The target is a DUF4224 domain-containing protein from Paraburkholderia.

Target sequence: MTYKLLSPEDLLSITGAKRYSLQAKWFEENFRIKVVCRADGSIVLTQEVFEALLAKRLGLAPKATTPSEVERPLLRSERLRRLEER

Starting nanobody, numbered sequentially along its chain: EVQLLESGGGEVQPGGSLRLSCAASGFTSIIDIMSWYRQAPGKQREWVSTILASGITFYAESVKGRFTISRDNAKNTLYLQMSSLRAEDTAVYYCAKRVNVGGVRDLGLISYWGQGTLVTVKP

The two are predicted to dock like this:
């Protein structure tokens, strides 16, 4: 890995905004998190953490375990629906 | 605009190996998600593997341990090294790239697809 902290250029590219408060709002809206900021308001976020958030948002990473989520097999209606969706 | 071109498909015997390539051109971003999908005759398109810009990888259970996704950022090229190939791996393999266009709600991801490359594992 070649990235550690997201640069100002990275954050501008990701969020489309130069202002720190708007960048933070973008993360709240898309990931429902409050990002860590320096005293001047600039965001402290590594590429690794950002990509973990992205993977979770896209369903690529395992979710935290709960009985209903872990034991959510394909429902019988979902199997029957395949037969009906012609 | 992003353009994707797959290559490396062909015929192979069971147990054989094949490496697919996907040459990408155009726009890149820090959100740069590249994936392989496949579609066998008569089946729906199936996710195979994903690699993120930093090199973190994810695999479908059916290919885990047999396929390796990688990327060369300098060449803007995605690879899929396939080994221990089986008849059920026969499919058209598609490269997909998702990039963020900035400032758009819901991540602003735009998806691009290649035209596919055929992999045939002989019976």
């Amino acid at each position: 890995m070649t990235y550690k902290l997201l640069s100002p250029e990275d954050l501008l590219s990701i969020t489309g905004a130069k202002r720190y408060s708007l960048q933070a709002k973008w993360f709240e809206e898309n990931f429902r998190i409050k990002v860590v900021c320096r005293a001047d308001g600039s965001i402290v976020l590594t590429q690794e953490v950002f990509e973990a958030l992205l993977a979770k948002r896209l369903g690529l990473a395992p979710k935290a375990t709960t009985p209903s989520e872990v034991e959510r097999p394909l429902l019988r209606s979902e199997r029957l629906r395949r037969l009906e969706e012609r | 605009e992003v353009q994707l071109l797959e290559s490396g498909g062909g015929e192979v015997q069971p147990g054989g190996s094949l490496r697919l390539s996907c040459a990408a051109s155009g726009f890149t971003s820090i959100i740069d998600i590249m994936s392989w999908y496949r579609q066998a005759p008569g089946k729906q398109r199936e996710w195979v593997s994903t690699i993120l810009a930093s090199g973190i990888t994810f695999y479908a259970e059916s290919v885990k341990g047999r396929f390796t996704i990688s990327r060369d950022n300098a060449k803007n090229t995605l690879y899929l090294q396939m080994s221990s190939l089986r008849a059920e791996d026969t499919a058209v393999y598609y490269c997909a790239k998702r990039v963020n266009v900035g400032g758009v709600r819901d991540l602003g991801l735009i998806s691009y697809w290649g035209q596919g490359t055929l992999v045939t594992v002989k019976p």

All structures and outcomes here are computed predictions, not measurements.

Does Ser54Met/Leu107Asn make this binder stickier to the target?

Prediction: No, far less sticky than the starting design, our reference until a mutant beats it. In the reference, CDR2's Ser54 hydrogen-bonds to target Glu51, and CDR3's Leu107 nestles against target Trp26, Asn30, Phe31 and Arg57. The mutant cannot be placed reliably. Losing the serine hydroxyl could hurt, as could putting a polar amide beside aromatic rings.

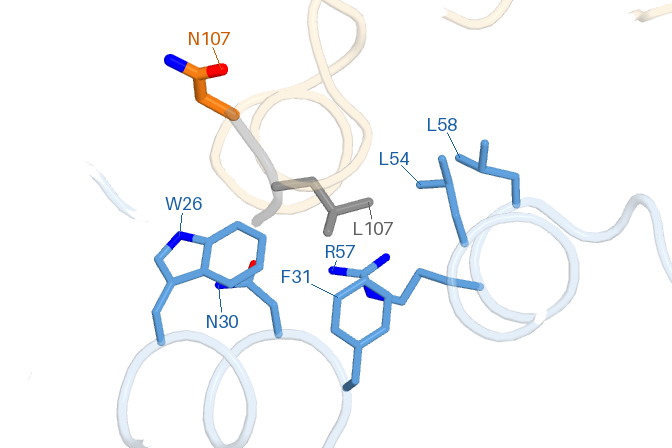
Leu107Asn overlaid on the reference pose, with the old side chain gray, the new one orange, and target Trp26, Asn30, Phe31 and Arg57 blue. Here and below, any dashes link polar atoms that lie close in one sampled model; the discussion ignores those that don't recur across predictions.

Would one expect Leu52His/Ile56Met/Leu107Asp to bind less well than the reference?

Prediction: Yes, much weaker binding is expected. In the reference's CDR2, Leu52 rests on target Glu51, which Ile56 only grazes. No trustworthy pose emerges for the mutant. Burying aspartate's charge in Leu107's aromatic niche seems costly, though the CDR2 edits may contribute.

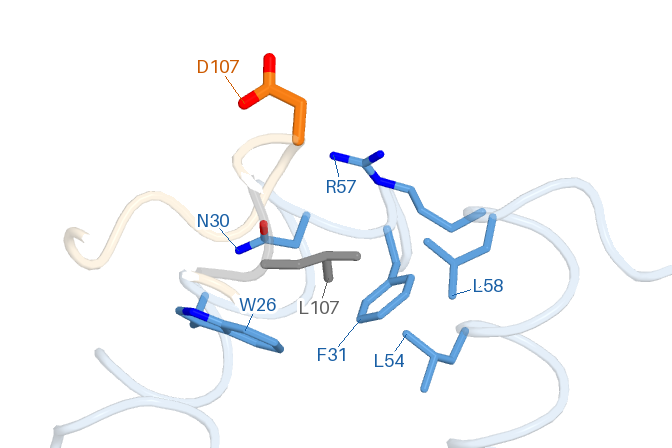
Leu107Asp overlaid on the reference pose, near target Trp26, Phe31 and Arg57.

Does Leu52Arg/Leu107Gln help the binder stick better?

Prediction: No, it makes binding far worse. Arginine might in principle pair with target Glu51, but the model finds no convincing complex. Both edits replace a packed leucine with something polar, suggesting that these sites prefer greasy side chains.

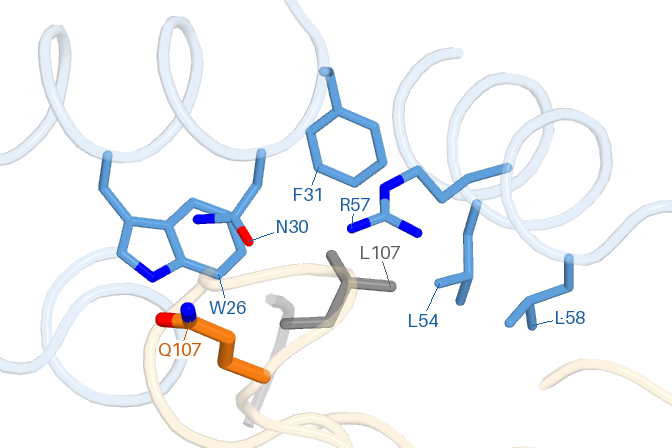
Leu107Gln overlaid on the reference pose, near target Trp26, Asn30 and Phe31.

Is the binder stickier with Phe58Met/Gly103Asp?

Prediction: No, much less sticky. CDR2's Phe58 normally lies against target Ala55 and Leu60, while CDR3's Gly103 skims target Ile14, Thr15, Gly16 and Trp26. The mutant's placement is uncertain. Flexible methionine may be a poor substitute for a flat ring, or aspartate may not fit where glycine does.

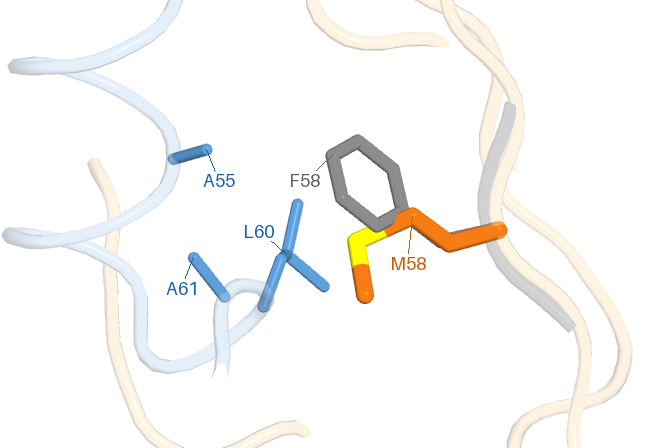
Phe58Met overlaid on the reference pose, beside target Ala55, Leu60 and Ala61.

Should we anticipate weaker binding from Ile30Val/Phe58Glu?

Prediction: Yes, weaker binding is anticipated. CDR1's Ile30 contacts target Asp10 and Ile14 in the reference, and valine merely trims it. Glutamate at binder position 58 is the harsher change, bringing charge to a nonpolar patch. That makes it the likelier culprit, though there is no dependable pose to check.

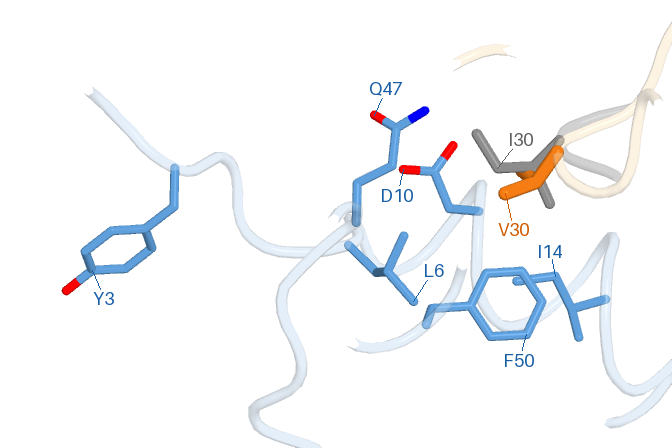
Ile30Val near target Leu6, Asp10, Ile14 and Phe50.

Does Leu52Phe/Asp106Ser improve the binder's hold on the target?

Prediction: Yes, it improves binding, and this mutant becomes the reference. Where Leu52 meets only target Glu51, Phe52 also reaches Leu54 and Ala55 on the same helix and Leu60 in the following loop. In CDR3, Ser106 gives up aspartate's salt bridge to target Arg57 and its backbone hydrogen bond to target Asn30. The ring's broader hydrophobic contact plausibly outweighs those losses, but the edits are not tested separately.

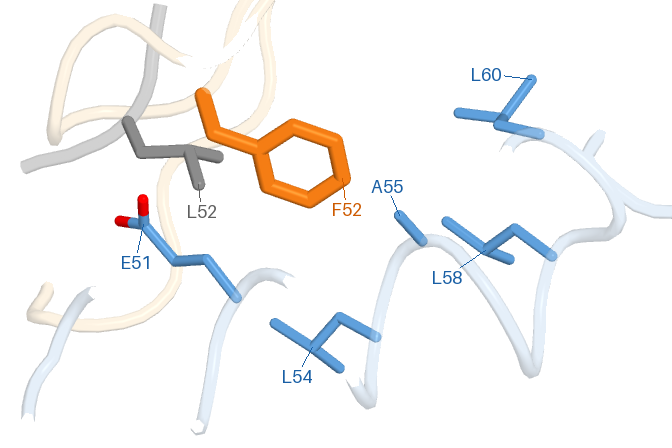
Leu52Phe among target Glu51, Leu54, Ala55 and Leu60.

Does Phe52Leu/Ile56Asn/Phe58Tyr make the binder stickier?

Prediction: No, less sticky. Leu52 retreats to target Glu51 alone, Asn56 hardly engages, and Tyr58 keeps target Ala55 and Leu60 but not Ala61. The binder also shifts, so its Ser54 gains target Gln47 while its Ile31 loses target Leu54. Reduced packing at position 52 is a reasonable explanation, leaving tyrosine's own effect unclear.

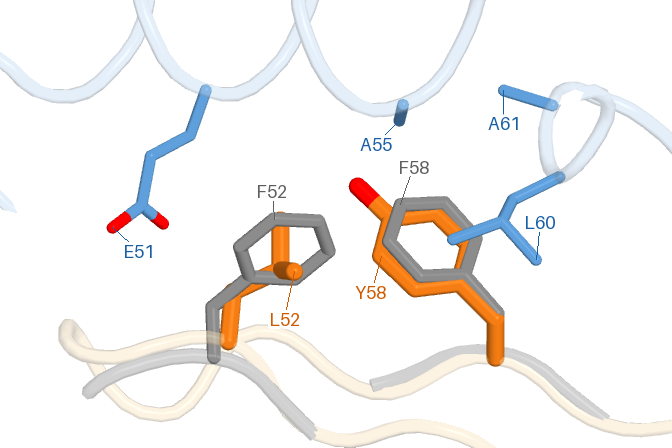
Phe58Tyr and Phe52Leu near target Glu51, Ala55, Leu60 and Ala61, with the old binder overlaid on the new pose.

Would Phe52Glu/Leu107Val/Ser111Ile be expected to bind less well?

Prediction: Yes, far less well. The model cannot settle on a pose. Glu52 would put an acid beside target Glu51, and the shorter Val107 may not span target Trp26, Leu54 and Arg57 as the reference's leucine does. CDR3's Ser111 has no lasting contact to lose.

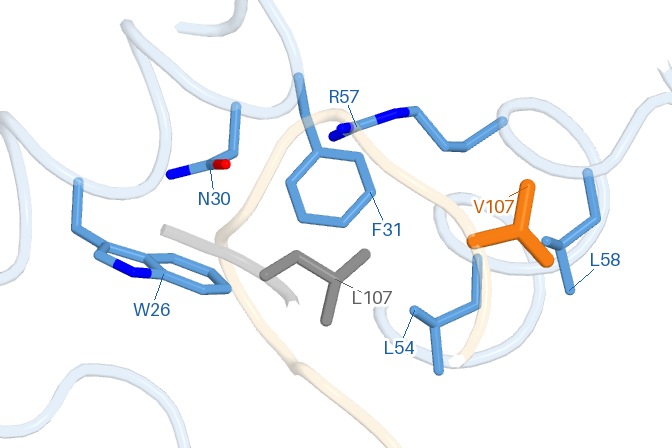
Leu107Val overlaid on the reference pose, near target Trp26, Leu54 and Arg57.

Does the binder stick better with Ile31Met/Thr50Met?

Prediction: No, binding gets much worse. In CDR1, Met31 keeps isoleucine's contact with target Phe50 but trades target Leu54 for Ile14. Framework residue 50 still touches target Leu60, yet the binder moves, and its Phe52 and Phe58 both lose that leucine, although Ser54 gains target Gln47. The longer methionines may be nudging the rings out of place.

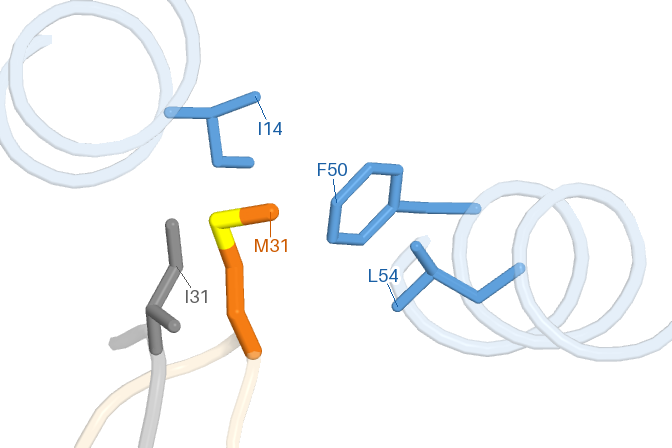
Ile31Met beside target Ile14, Phe50 and Leu54.

Is Ile30Val/Phe52Gly/Phe58Glu stickier than the reference?

Prediction: No, far less sticky. Besides shortening Ile30, which now also reaches target Leu6, this mutant removes both CDR2 rings that cover target Ala55 and Leu60. No credible complex results, probably because neither glycine nor glutamate can replace that hydrophobic surface.

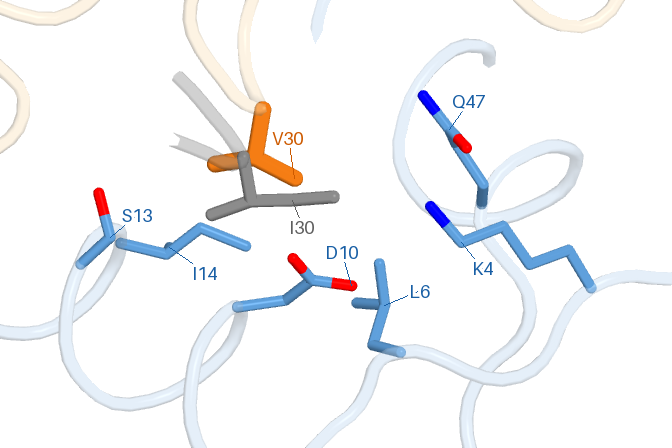
Ile30Val near target Leu6, Asp10, Ser13 and Ile14.

Would one anticipate a loss of binding with Ser54Asn/Asn100Thr?

Prediction: Yes, a large loss is anticipated. The reference's Ser54 hydrogen-bonds to target Glu51 through both backbone and side chain, whereas CDR3's Asn100 only brushes target Ser13 and Ile14. A bulkier Asn54 may spoil that bonding geometry, though an effect of Thr100 remains possible and the mutant's pose is unresolved.

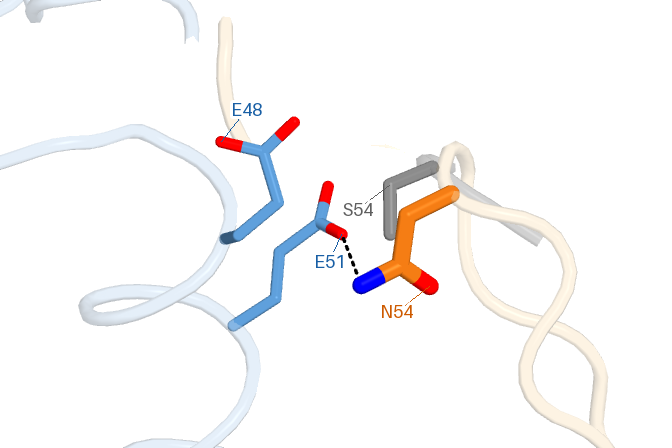
Ser54Asn beside target Glu48 and Glu51.

Does Phe58Val/Val104Met/Leu109Met give the binder a better grip?

Prediction: No, it makes binding worse. In CDR3, Met104 turns a glancing contact into packing against target Gly16 and a backbone hydrogen bond to target Trp26, while Met109 keeps target Leu58. However, Val58 scarcely reaches target Leu60, and Phe52 loses it too. Other contacts come and go, but the gains apparently cannot make up for the missing ring.

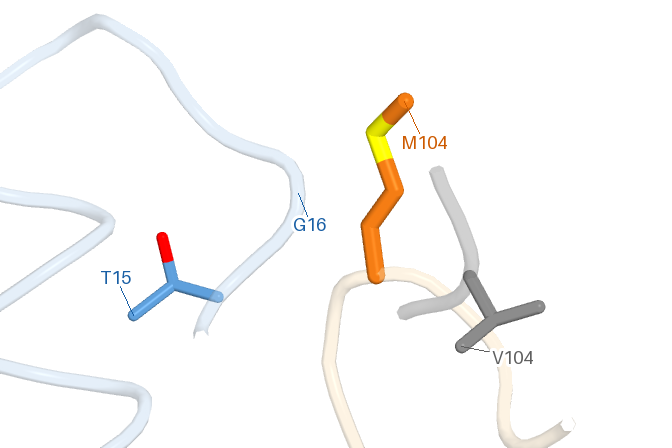
Val104Met beside target Thr15 and Gly16.

Does Phe52Leu/Gly102Glu/Ser106Gly make for a stickier binder?

Prediction: No, a less sticky one. In CDR3, position 102 still has no steady partner and position 106 remains marginal. The pose shifts, letting Asn100 hydrogen-bond to the backbone of target Ser13, but Leu52 gives up target Leu54, Ala55 and Leu60. This again suggests that phenylalanine's reach matters.

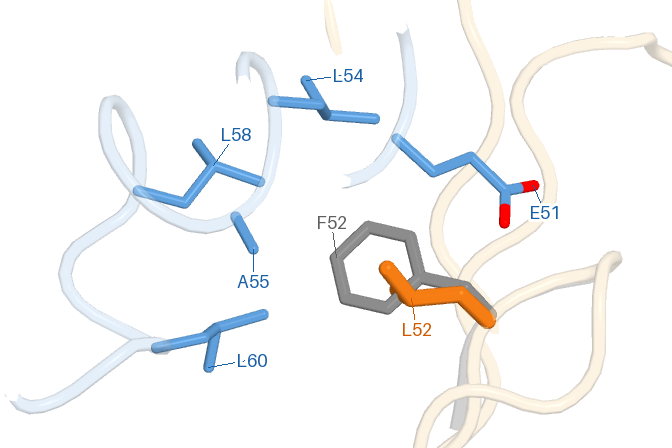
Phe52Leu among target Glu51, Leu54, Ala55 and Leu60.

Should Ile30Asn/Phe52Met/Ser111Gln bind less well than the reference?

Prediction: Yes, weaker binding is expected. Asn30 keeps target Ile14 and hydrogen-bonds to target Ser13, but lets go of target Leu6 and Asp10. Met52 covers phenylalanine's helix contacts yet misses target Leu60, and Gln111 stays unengaged. The binder moves, bringing Ser54 against target Gln47. Thinner packing at position 30, 52 or both could explain the decline.

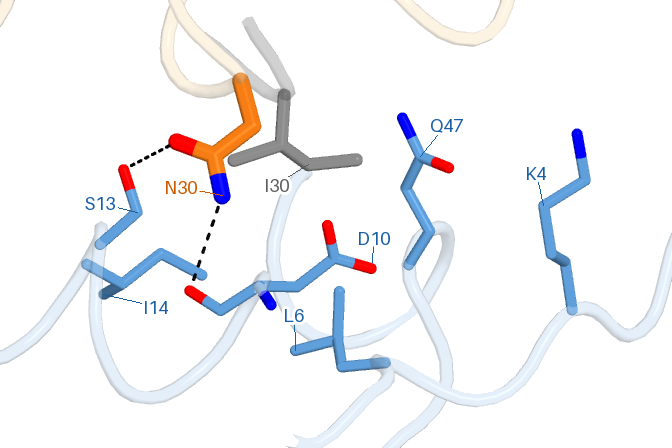
Ile30Asn near target Leu6, Asp10, Ser13 and Ile14.

Does Ile30Val/Ser54Pro help the binder hold on?

Prediction: No, it makes binding far worse. Valine is a conservative swap near target Ile14, but proline has neither the hydroxyl nor the backbone NH that Ser54 can offer target Glu51. That loss is the more plausible cause, although the mutant yields no reliable structure.

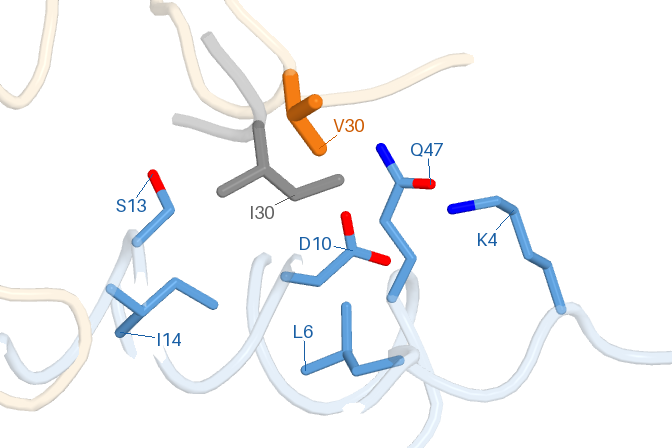
Ile30Val overlaid on the reference pose, near target Leu6, Asp10 and Ile14.

Is the binder stickier with Arg98Lys/Asn100Gln?

Prediction: Yes, stickier, and both CDR3 edits join the reference. Lys98, like the arginine before it, only grazes target Leu58. Gln100, one carbon longer than the loosely engaged asparagine, leans on target Ile14 and hydrogen-bonds to its backbone. The extra reach is an appealing explanation, though lysine may share the credit.

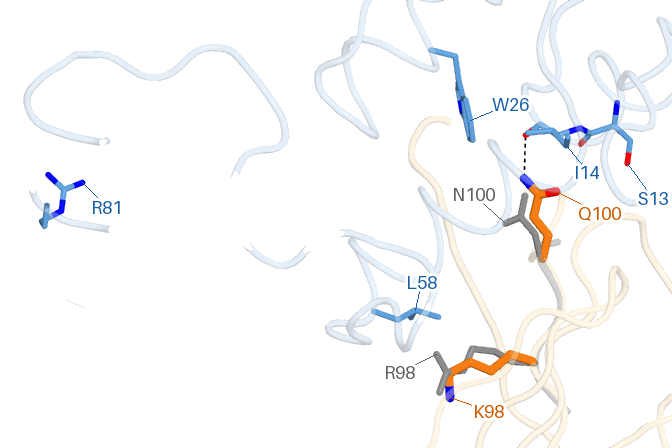
Asn100Gln and Arg98Lys with target Ser13, Ile14, Trp26 and Leu58.

Would one expect weaker binding from Ile33Gly/Phe52Trp/Leu109Phe?

Prediction: Yes, much weaker. In the reference, CDR1's Ile33 and CDR3's Leu109 lightly touch target Leu58, while Phe52 sits against the nearby helix and loop. The mutant has no well-defined pose. Larger rings may crowd this area, or glycine may loosen CDR1, but the contacts cannot tell us which.

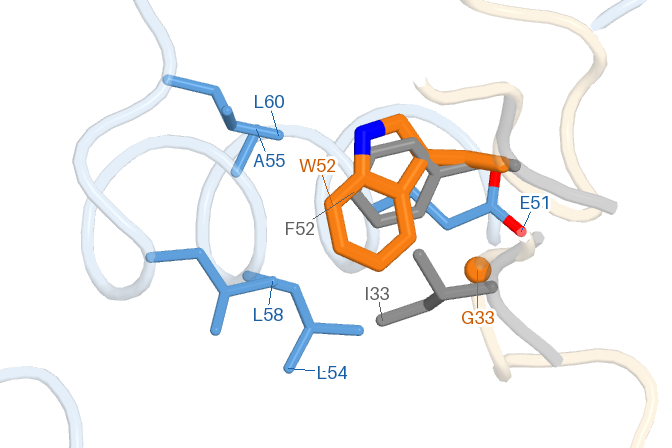
Phe52Trp and Ile33Gly overlaid on the reference pose, near target Glu51, Leu54, Leu58 and Leu60.

Does Ile30Val/Phe58Tyr/Gly108Glu make the binder stick better?

Prediction: Yes, it improves binding, and all three edits are kept. Val30 retains target Asp10 and Ile14 while losing Leu6, and Tyr58 preserves the ring's contacts with target Ala55, Leu60 and Ala61. CDR3's Glu108 finds no consistent partner. The pose shifts, and these contacts do not explain the gain. They do suggest that Val30 and Tyr58 are tolerated, despite their appearance in earlier losing mutants.

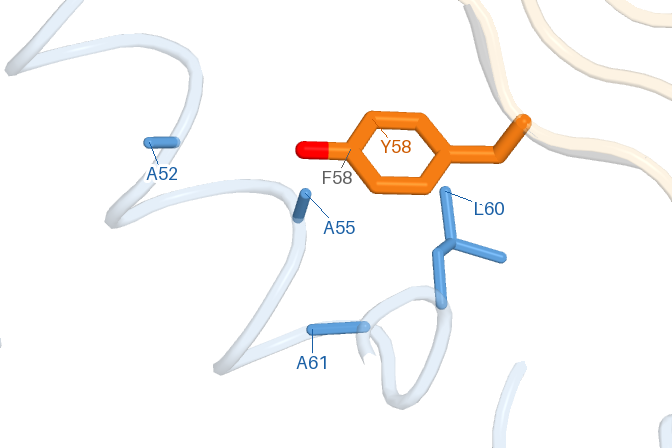
Phe58Tyr near target Ala52, Ala55, Leu60 and Ala61, with the old binder overlaid on the new pose.

That mutant is the best design overall, predicted to bind far better than the start. It carries Ile30Val/Leu52Phe/Phe58Tyr/Arg98Lys/Asn100Gln/Asp106Ser/Gly108Glu.

Final sequence: EVQLLESGGGEVQPGGSLRLSCAASGFTSVIDIMSWYRQAPGKQREWVSTIFASGITYYAESVKGRFTISRDNAKNTLYLQMSSLRAEDTAVYYCAKKVQVGGVRSLELISYWGQGTLVTVKP

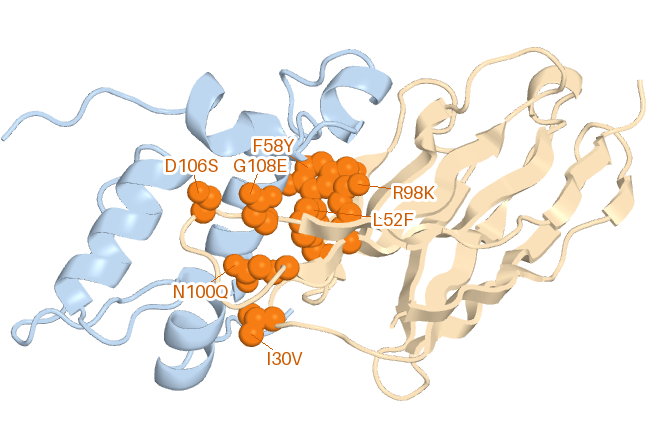
The whole final complex, with the target pale blue, the binder pale orange and side chains that differ from the start as orange spheres.

So what does this target want? Every mutant combines edits, so single-position preferences are inferences, but the predictions favor aromatic cover for the target's hydrophobic Leu54, Ala55 and Leu60. That means phenylalanine at binder position 52 and phenylalanine or tyrosine at 58, supported by framework Trp47 and Thr50. In CDR1, they favor valine or isoleucine at 30 against target Ile14, and Ile31 against target Phe50 and Leu54. In CDR3, they favor Leu107 beside target Trp26 and Phe31.

The favored polar residues have well-placed partners: the binder's small Ser54 bonds to target Glu51, and its longer Gln100 reaches the backbone of target Ile14. The salt bridge from binder position 106 appears dispensable. The predictions argue against polar or shorter side chains at 107, removing the ring at 52 or 58, enlarging 52 to tryptophan, replacing Ser54, and putting methionines at both 31 and 50.